# A nanobody against an archaeal ArnR1-like protein

The target is an archaeal ArnR1-like winged helix-turn-helix domain-containing protein.

Target sequence: MTNFAEKYLKDTLKAIYSFGSNLITVRRIRTYLRIKGSDRSKISLISRSLKLLERDGFLKRNGSRNPMSYKIVFLKEELTIPEIVFCIMKEKKISR

Starting nanobody (both chains numbered sequentially): QVQLVESGGGLVQAGGSLRLSCAASGYTDSIRISGWFRQAPGKEREGVAAMNSDGTEILYADSVKGRFTISRDKGKNTVYLQMDSLKPEDTATYYCAALYFNRGGYLLAQWGQGTQVTVSS

Modelled complex:
């Protein structure tokens, strides 16, 4: 089985690395990846990728919801895309 | 600033064990992710194990699952990598890394100097 979540996280990071601005949105990423606005499943995977990056501190929301936008809060030179993906794709461990 | 110092590397025969340590100092409360990476000559650096700050989310590279264990002490200032059933292909320089927030709210990576692990057949 192909891990689509990991693929889209990598592709989302590639798009983010290509931008010269702090205005990261699902629309800008899907346009870079040539994904149609009607492709709800691929758009959902991009949105999940942005949320994972925010959860782990690589992105921060700009505060606007229409559209939801993010800014980069890490230095691109610190980690490669495979290293960021490795850091994010952690399994949850149930602790008591 | 966060500072990291690795220790515990060395030469070991295949099937053996080593325990790596990574002592952190400075702004250690700001660390979000701790991990171990390794790099063999002529290869790209690769992730080995990573753990979030409270230890509830852990990831291992597939090549080390079941053989390596990442852990930390109660003070969360030292992170360990227990390496069991070592193979020659585990030979590499091992680096600990910490991802932490600075005062400006940026996520930075700090790397240790590296410790050599050599596994002989």

All structures and binding effects here are computed predictions, not measurements.

## CDR3 along target V73 and F58

The first candidate is Y106→R, replacing a CDR3 tyrosine that rests on target V73. Predicted binding suffers badly, and no reliable binding geometry emerges. A charged, flexible arginine is probably a poor substitute for a ring against valine. The parent sequence, meaning the best design so far, stays as it is.

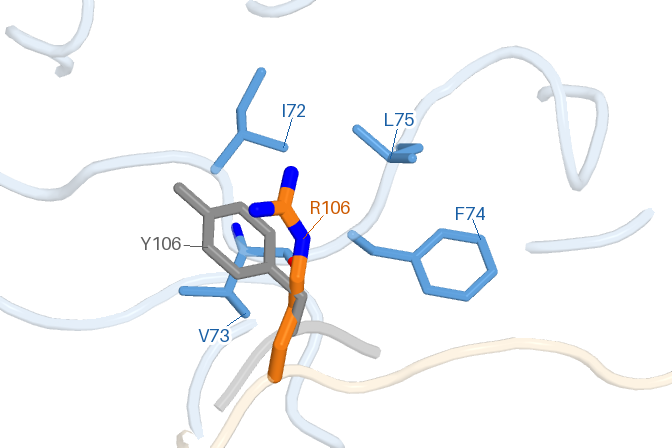
Y106→R near target V73, F74 and L75, with the old side chain gray, the new one orange and target residues blue. Only one of the repeated predictions is pictured each time, with dashes for its possible hydrogen bonds; the description keeps to bonds found in a majority of the models.

Next door is L107→I. The leucine sits against target G57, F58 and F74, and its backbone hydrogen-bonds to the backbone of V73. The predicted verdict is an impaired binder, with no dependable placement. Isoleucine is just as greasy but branches closer to the backbone, so shape seems to matter.

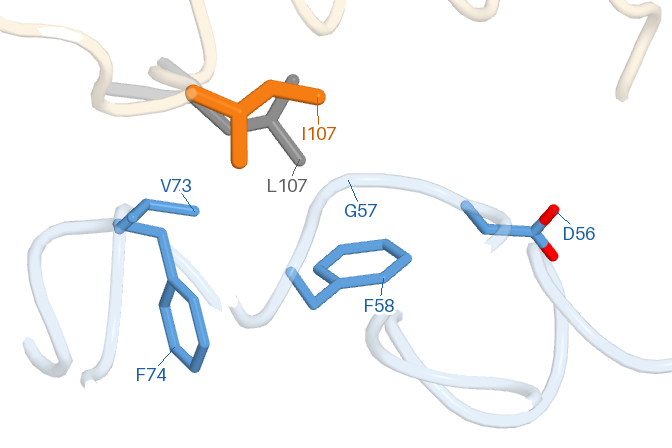
L107→I beside target G57, F58, V73 and F74.

Engineered into the parent sequence, L107→S removes most of that same leucine and is predicted to loosen binding greatly. The complex cannot be modelled with confidence. A small polar serine would likely leave the target phenylalanines uncovered.

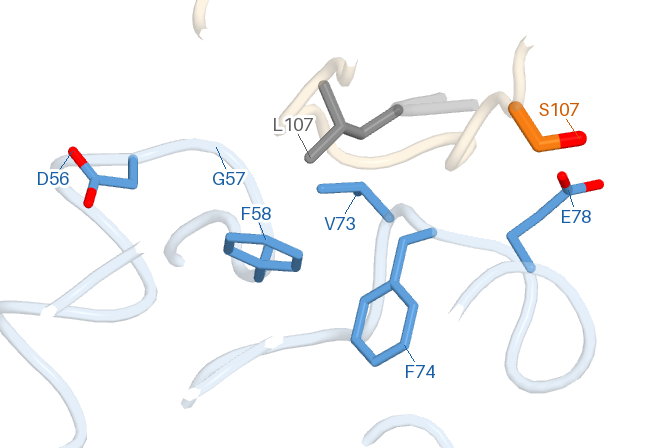
L107→S laid onto the parent's pose, near target F58, V73 and F74.

## CDR2 at target F86, and the CDR3 contacts

If you make A50→M, lengthening a CDR2 alanine that touches target F86, predicted binding goes far down. No convincing complex forms, perhaps because there is room for little more than a methyl group.

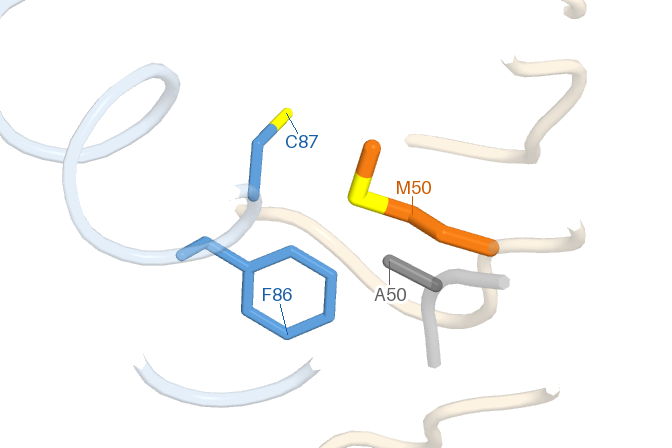
A50→M next to target F86 and C87.

A50→F/L108→F/A109→Y pairs that site with CDR3 changes. L108 lies on target L75, while A109 touches target E78 and L79 and hydrogen-bonds to E78 through its backbone. Modelled binding suffers severely, and the placement is uncertain. Crowding is plausible, but no single ring can be blamed.

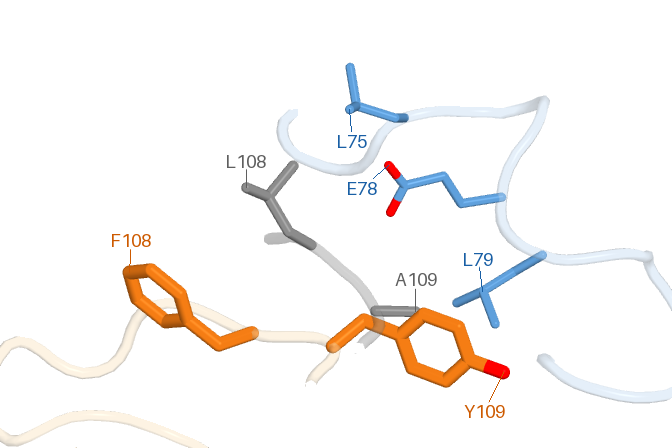
A109→Y and L108→F near target L75, E78 and L79.

A109→L changes only the alanine against target E78 and L79. The computed verdict is a much weaker binder, without a trustworthy pose. Leucine may extend too far for this spot, even though its chemistry suits L79.

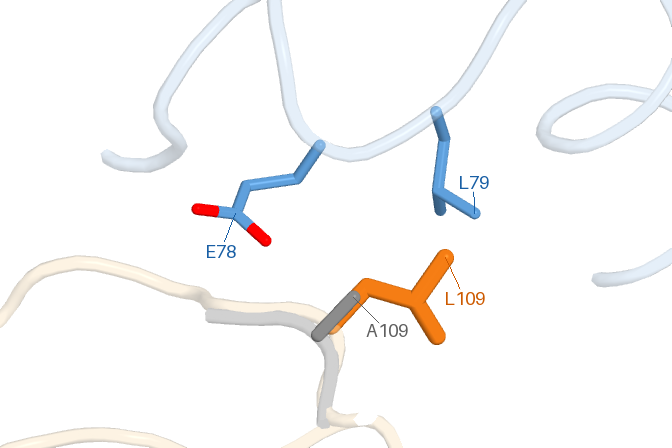
A109→L laid onto the parent's pose, beside target E78 and L79.

L107→H puts an imidazole where leucine meets target G57, F58 and F74. It is expected to loosen binding sharply, and the model settles on no clear arrangement. A flat, polar ring probably matches neither the shape nor the chemistry of this patch.

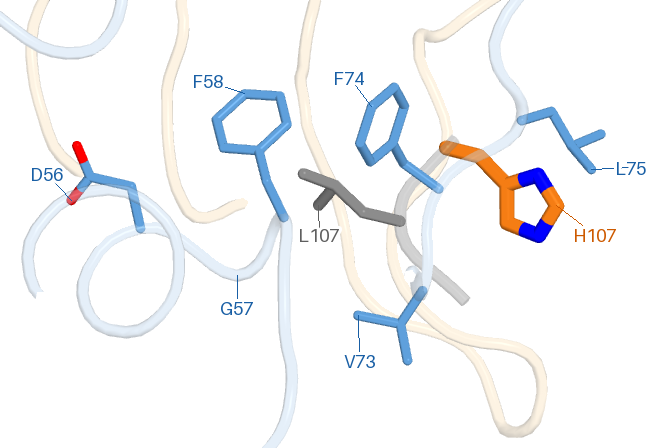
L107→H laid onto the parent's pose, near target G57, F58 and F74.

## Across the three loops

I33→L/N52→L/L99→F involves every CDR. I33 contacts target D56 and C87, N52 grazes target K90, and L99 nestles against target F58, L79 and C87. Make all three substitutions and predicted binding drops steeply, with no reliable pose. Positions 33 and 99 both meet C87, so reshaping them together may disrupt the fit, though the effects cannot be separated.

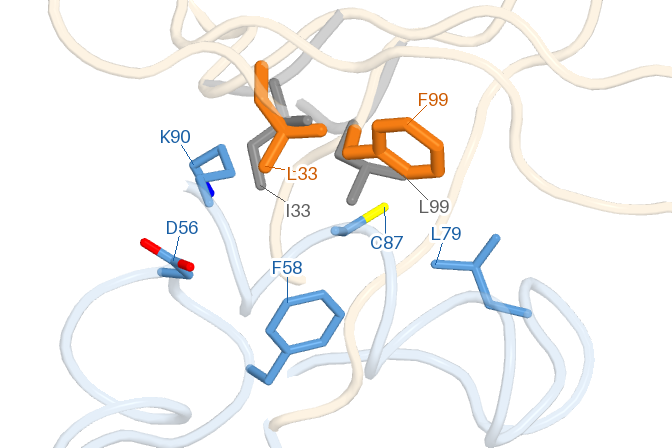
L99→F and I33→L laid onto the parent's pose, near target D56, F58, L79 and C87.

In T56→P/Y106→K/A109→S, the outgoing T56 makes a main-chain hydrogen bond with target K93, Y106 covers target V73, and A109 meets target E78 and L79. Predicted binding suffers heavily, and the complex is left unresolved. Proline lacks a backbone NH, while lysine and serine bring polarity to greasy contacts. Any of these could contribute.

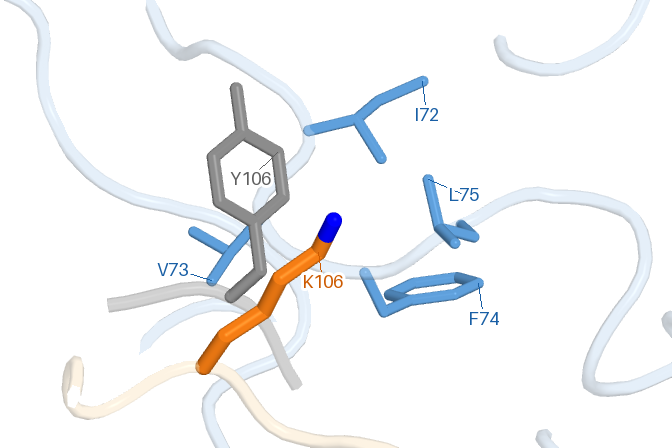
Y106→K near target I72, V73, F74 and L75.

S53→G/Y106→W/A109→P changes those same CDR3 contacts, plus a CDR2 serine with no consistent target contact. The predicted verdict is an improved binder, which becomes the parent sequence.

W106 spreads over target V73, F74 and L75. P109 still touches E78 and L79 but gives up the hydrogen bond, and G53 makes no steady contact. Elsewhere, binder I33, E57 and L99 lose their packing on target D56, K90 and L79, respectively. The broader indole is an appealing explanation, but this candidate does not isolate it.

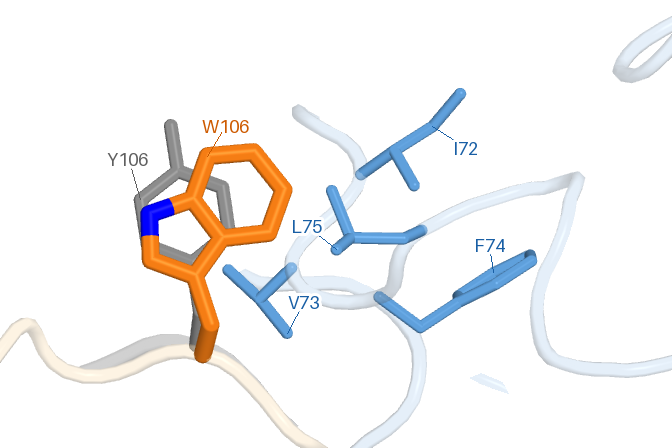
Y106→W alongside target V73, F74 and L75.

R32→S/E57→Y/W106→F starts from that parent, where R32 brushes target R55, D56 and G57, E57 lies against target M89, and W106 spans V73 to L75. Together the substitutions loosen predicted binding. S32 has no steady contact, Y57 touches M89 and K92, and F106 keeps V73 and F74 but misses L75. The smaller ring may be responsible, as may the loss of either charged side chain.

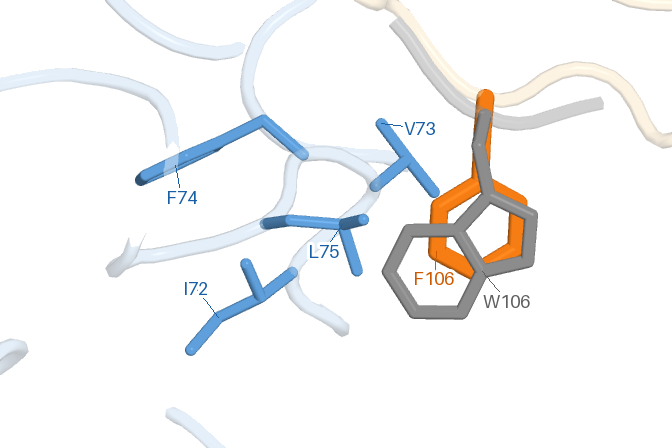
W106→F alongside target V73, F74 and L75.

## Around target C87, L79 and G57

If you make L99→A, trimming the CDR3 leucine that now contacts target F58 and C87, computed binding falls a long way. No credible pose remains, probably because alanine leaves a gap in the hydrophobic packing.

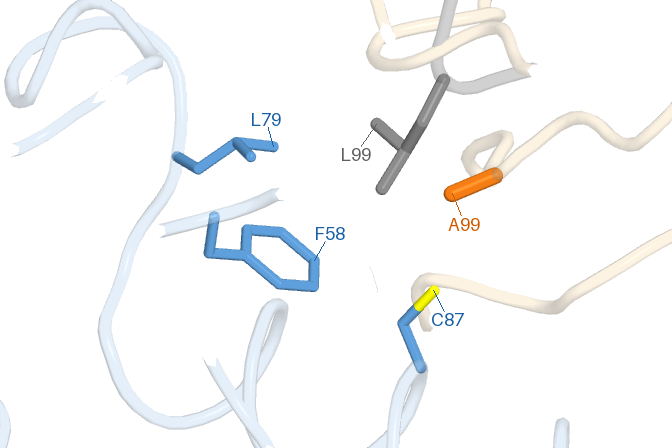
L99→A facing target F58, L79 and C87.

With P109→V, which replaces the proline against target E78 and L79, predicted binding improves, and the substitution joins the parent sequence. Valine contacts target F74 and L79 and restores the backbone hydrogen bond to E78. It probably works by supplying an NH and some hydrophobic bulk without leucine's length.

The rest of the interface shifts too. Binder I33 regains target D56, A50 reaches K90, and the G55 backbone bonds to K93. Binder F37, L108 and W111 lose contact with target F86, L75 and E83, respectively.

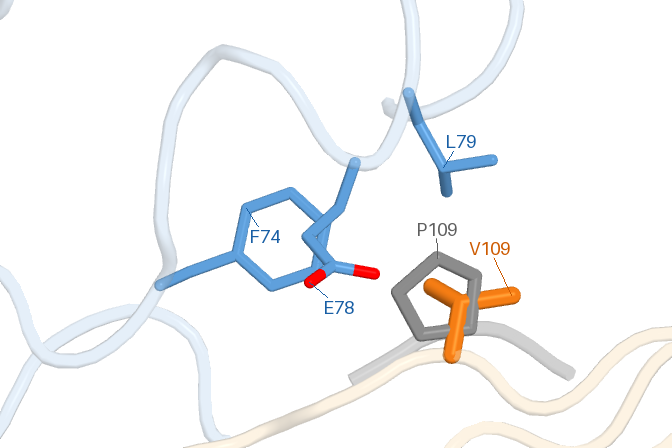
P109→V among target F74, E78 and L79.

F101→L swaps a CDR3 ring that leans on target G57. The modelled verdict is a better binder, and it becomes the parent sequence. L101 has no lasting target contact, while binder V109 gains packing on target E78. The contacts do not really explain the gain, though the loop may settle more easily without the ring.

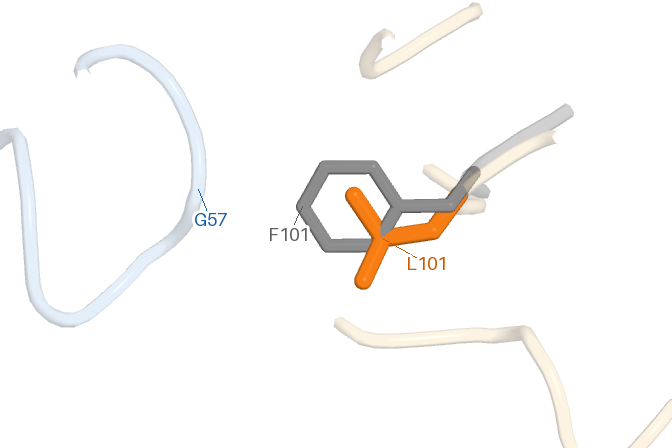
F101→L near target G57.

Engineered into this parent, I33→L reshapes the CDR1 contact with target D56 and C87 and weakens predicted binding. Leucine keeps C87 but trades D56 for M89. Binder A50 and N52 both lose target K90, and binder E57 loses its salt bridge to target R55. Moving the branch point seems to disturb neighbouring CDR2.

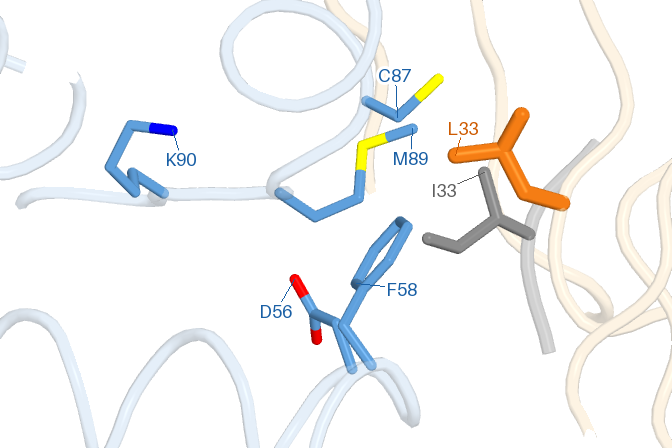
I33→L among target D56, C87, M89 and K90.

## CDR3 against target F58 and F74

If you make L107→V, shortening the side chain on target G57, F58 and F74, expected binding goes down sharply. Valine keeps G57, F58 and the backbone bond to V73, but both it and binder V109 lose target F74. The backbone bond evidently is not enough, and covering F74 likely matters.

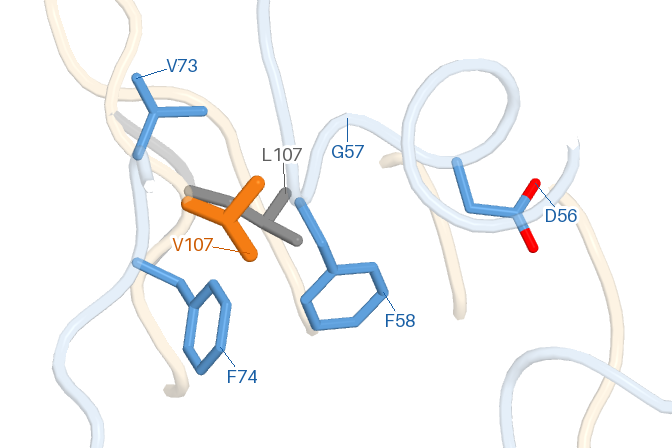
L107→V beside target G57, F58, V73 and F74.

S34→M/L101→F/W106→F changes two residues without steady target contacts and the tryptophan over target V73, F74 and L75. Predicted binding suffers greatly. M34 makes no regular contact, F101 returns to G57, and F106 holds only V73. Binder I33, A50 and E57 also lose target C87, K90 and E91, respectively. Restoring F101 undoes an earlier gain and the smaller ring at 106 covers less, but M34 could also contribute.

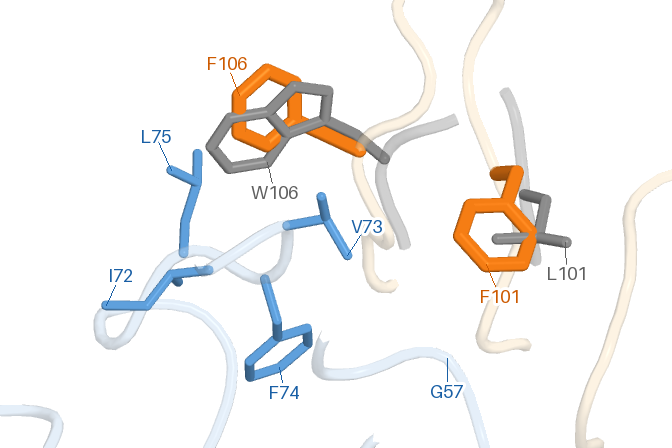
W106→F and L101→F near target G57, V73, F74 and L75.

L107→P alters the residue that both packs against target F58 and F74 and pairs with the V73 backbone. The predicted verdict is a severely impaired binder with no well-defined pose. Proline has less reach and no NH, so it may compromise both roles.

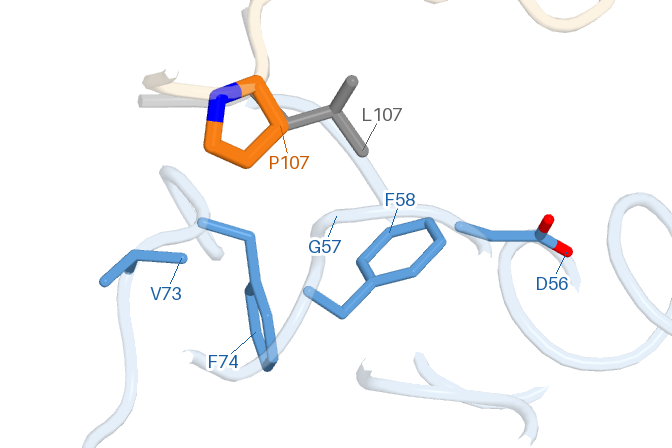
L107→P beside target G57, F58, V73 and F74.

Engineered into the parent sequence, L99→R replaces the leucine among target F58, L79 and C87 and is predicted to loosen binding drastically. The nanobody cannot be placed reliably. Burying a charge among these nonpolar residues is probably costly, even with target E83 nearby.

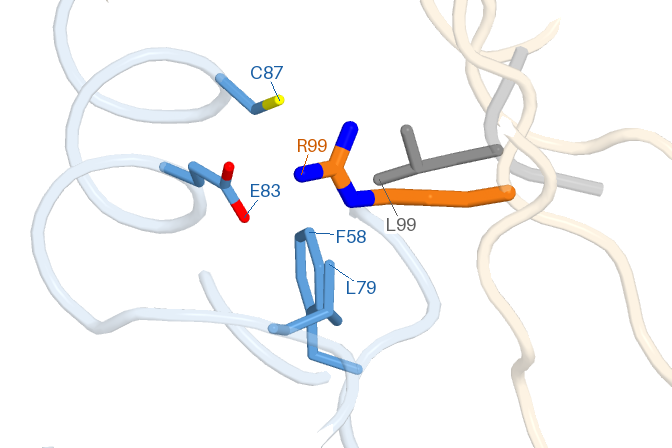
L99→R near target F58, L79, E83 and C87.

## What this target wants

The best design carries S53→G/F101→L/Y106→W/A109→V. It is predicted to bind far better than the starting nanobody, with a confidently modelled interface.

Its sequence: QVQLVESGGGLVQAGGSLRLSCAASGYTDSIRISGWFRQAPGKEREGVAAMNGDGTEILYADSVKGRFTISRDKGKNTVYLQMDSLKPEDTATYYCAALYLNRGGWLLVQWGQGTQVTVSS

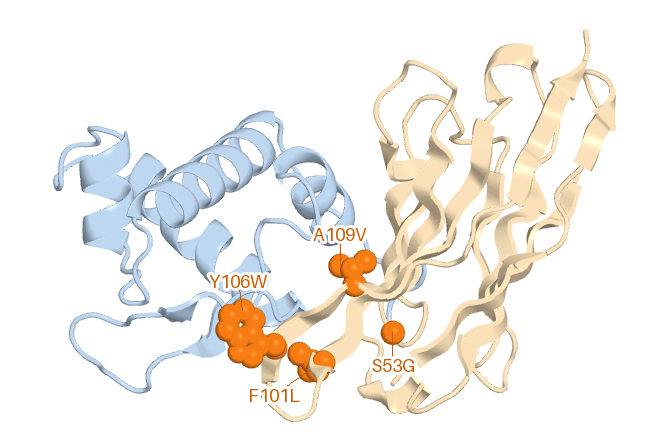
The whole final complex, with the target pale blue, the binder pale orange and side chains that differ from the start as orange spheres.

The predictions favor closely fitted hydrophobic side chains in CDR3. Keep leucine at binder 107, against target G57, F58 and F74, since even isoleucine and valine fall short. Keep leucine at 99 for target F58, L79 and C87. At 109, the preference is a compact valine whose backbone can bond to target E78. Tryptophan at 106 covers target V73 to L75 and looks best, although it only ever appears in the parent through a combined change. At 101, leucine is preferred to phenylalanine despite making no steady contact.

Outside CDR3, the models favor isoleucine at binder 33 and a small residue at 50. They also retain backbone bonds from binder T56 and I58 to target K93 and E91, packing of binder L59 on target F86, M89 and K90, and salt bridges from binder R45 and E57 to target E83 and R55. None of these polar links or the L59 contact is tested alone.

The substitutions to avoid, on these predictions, are positive charges at binder 99 or 106, long or bulky side chains at 50 or 109, shrinking 99, and any of the replacements tried at 107.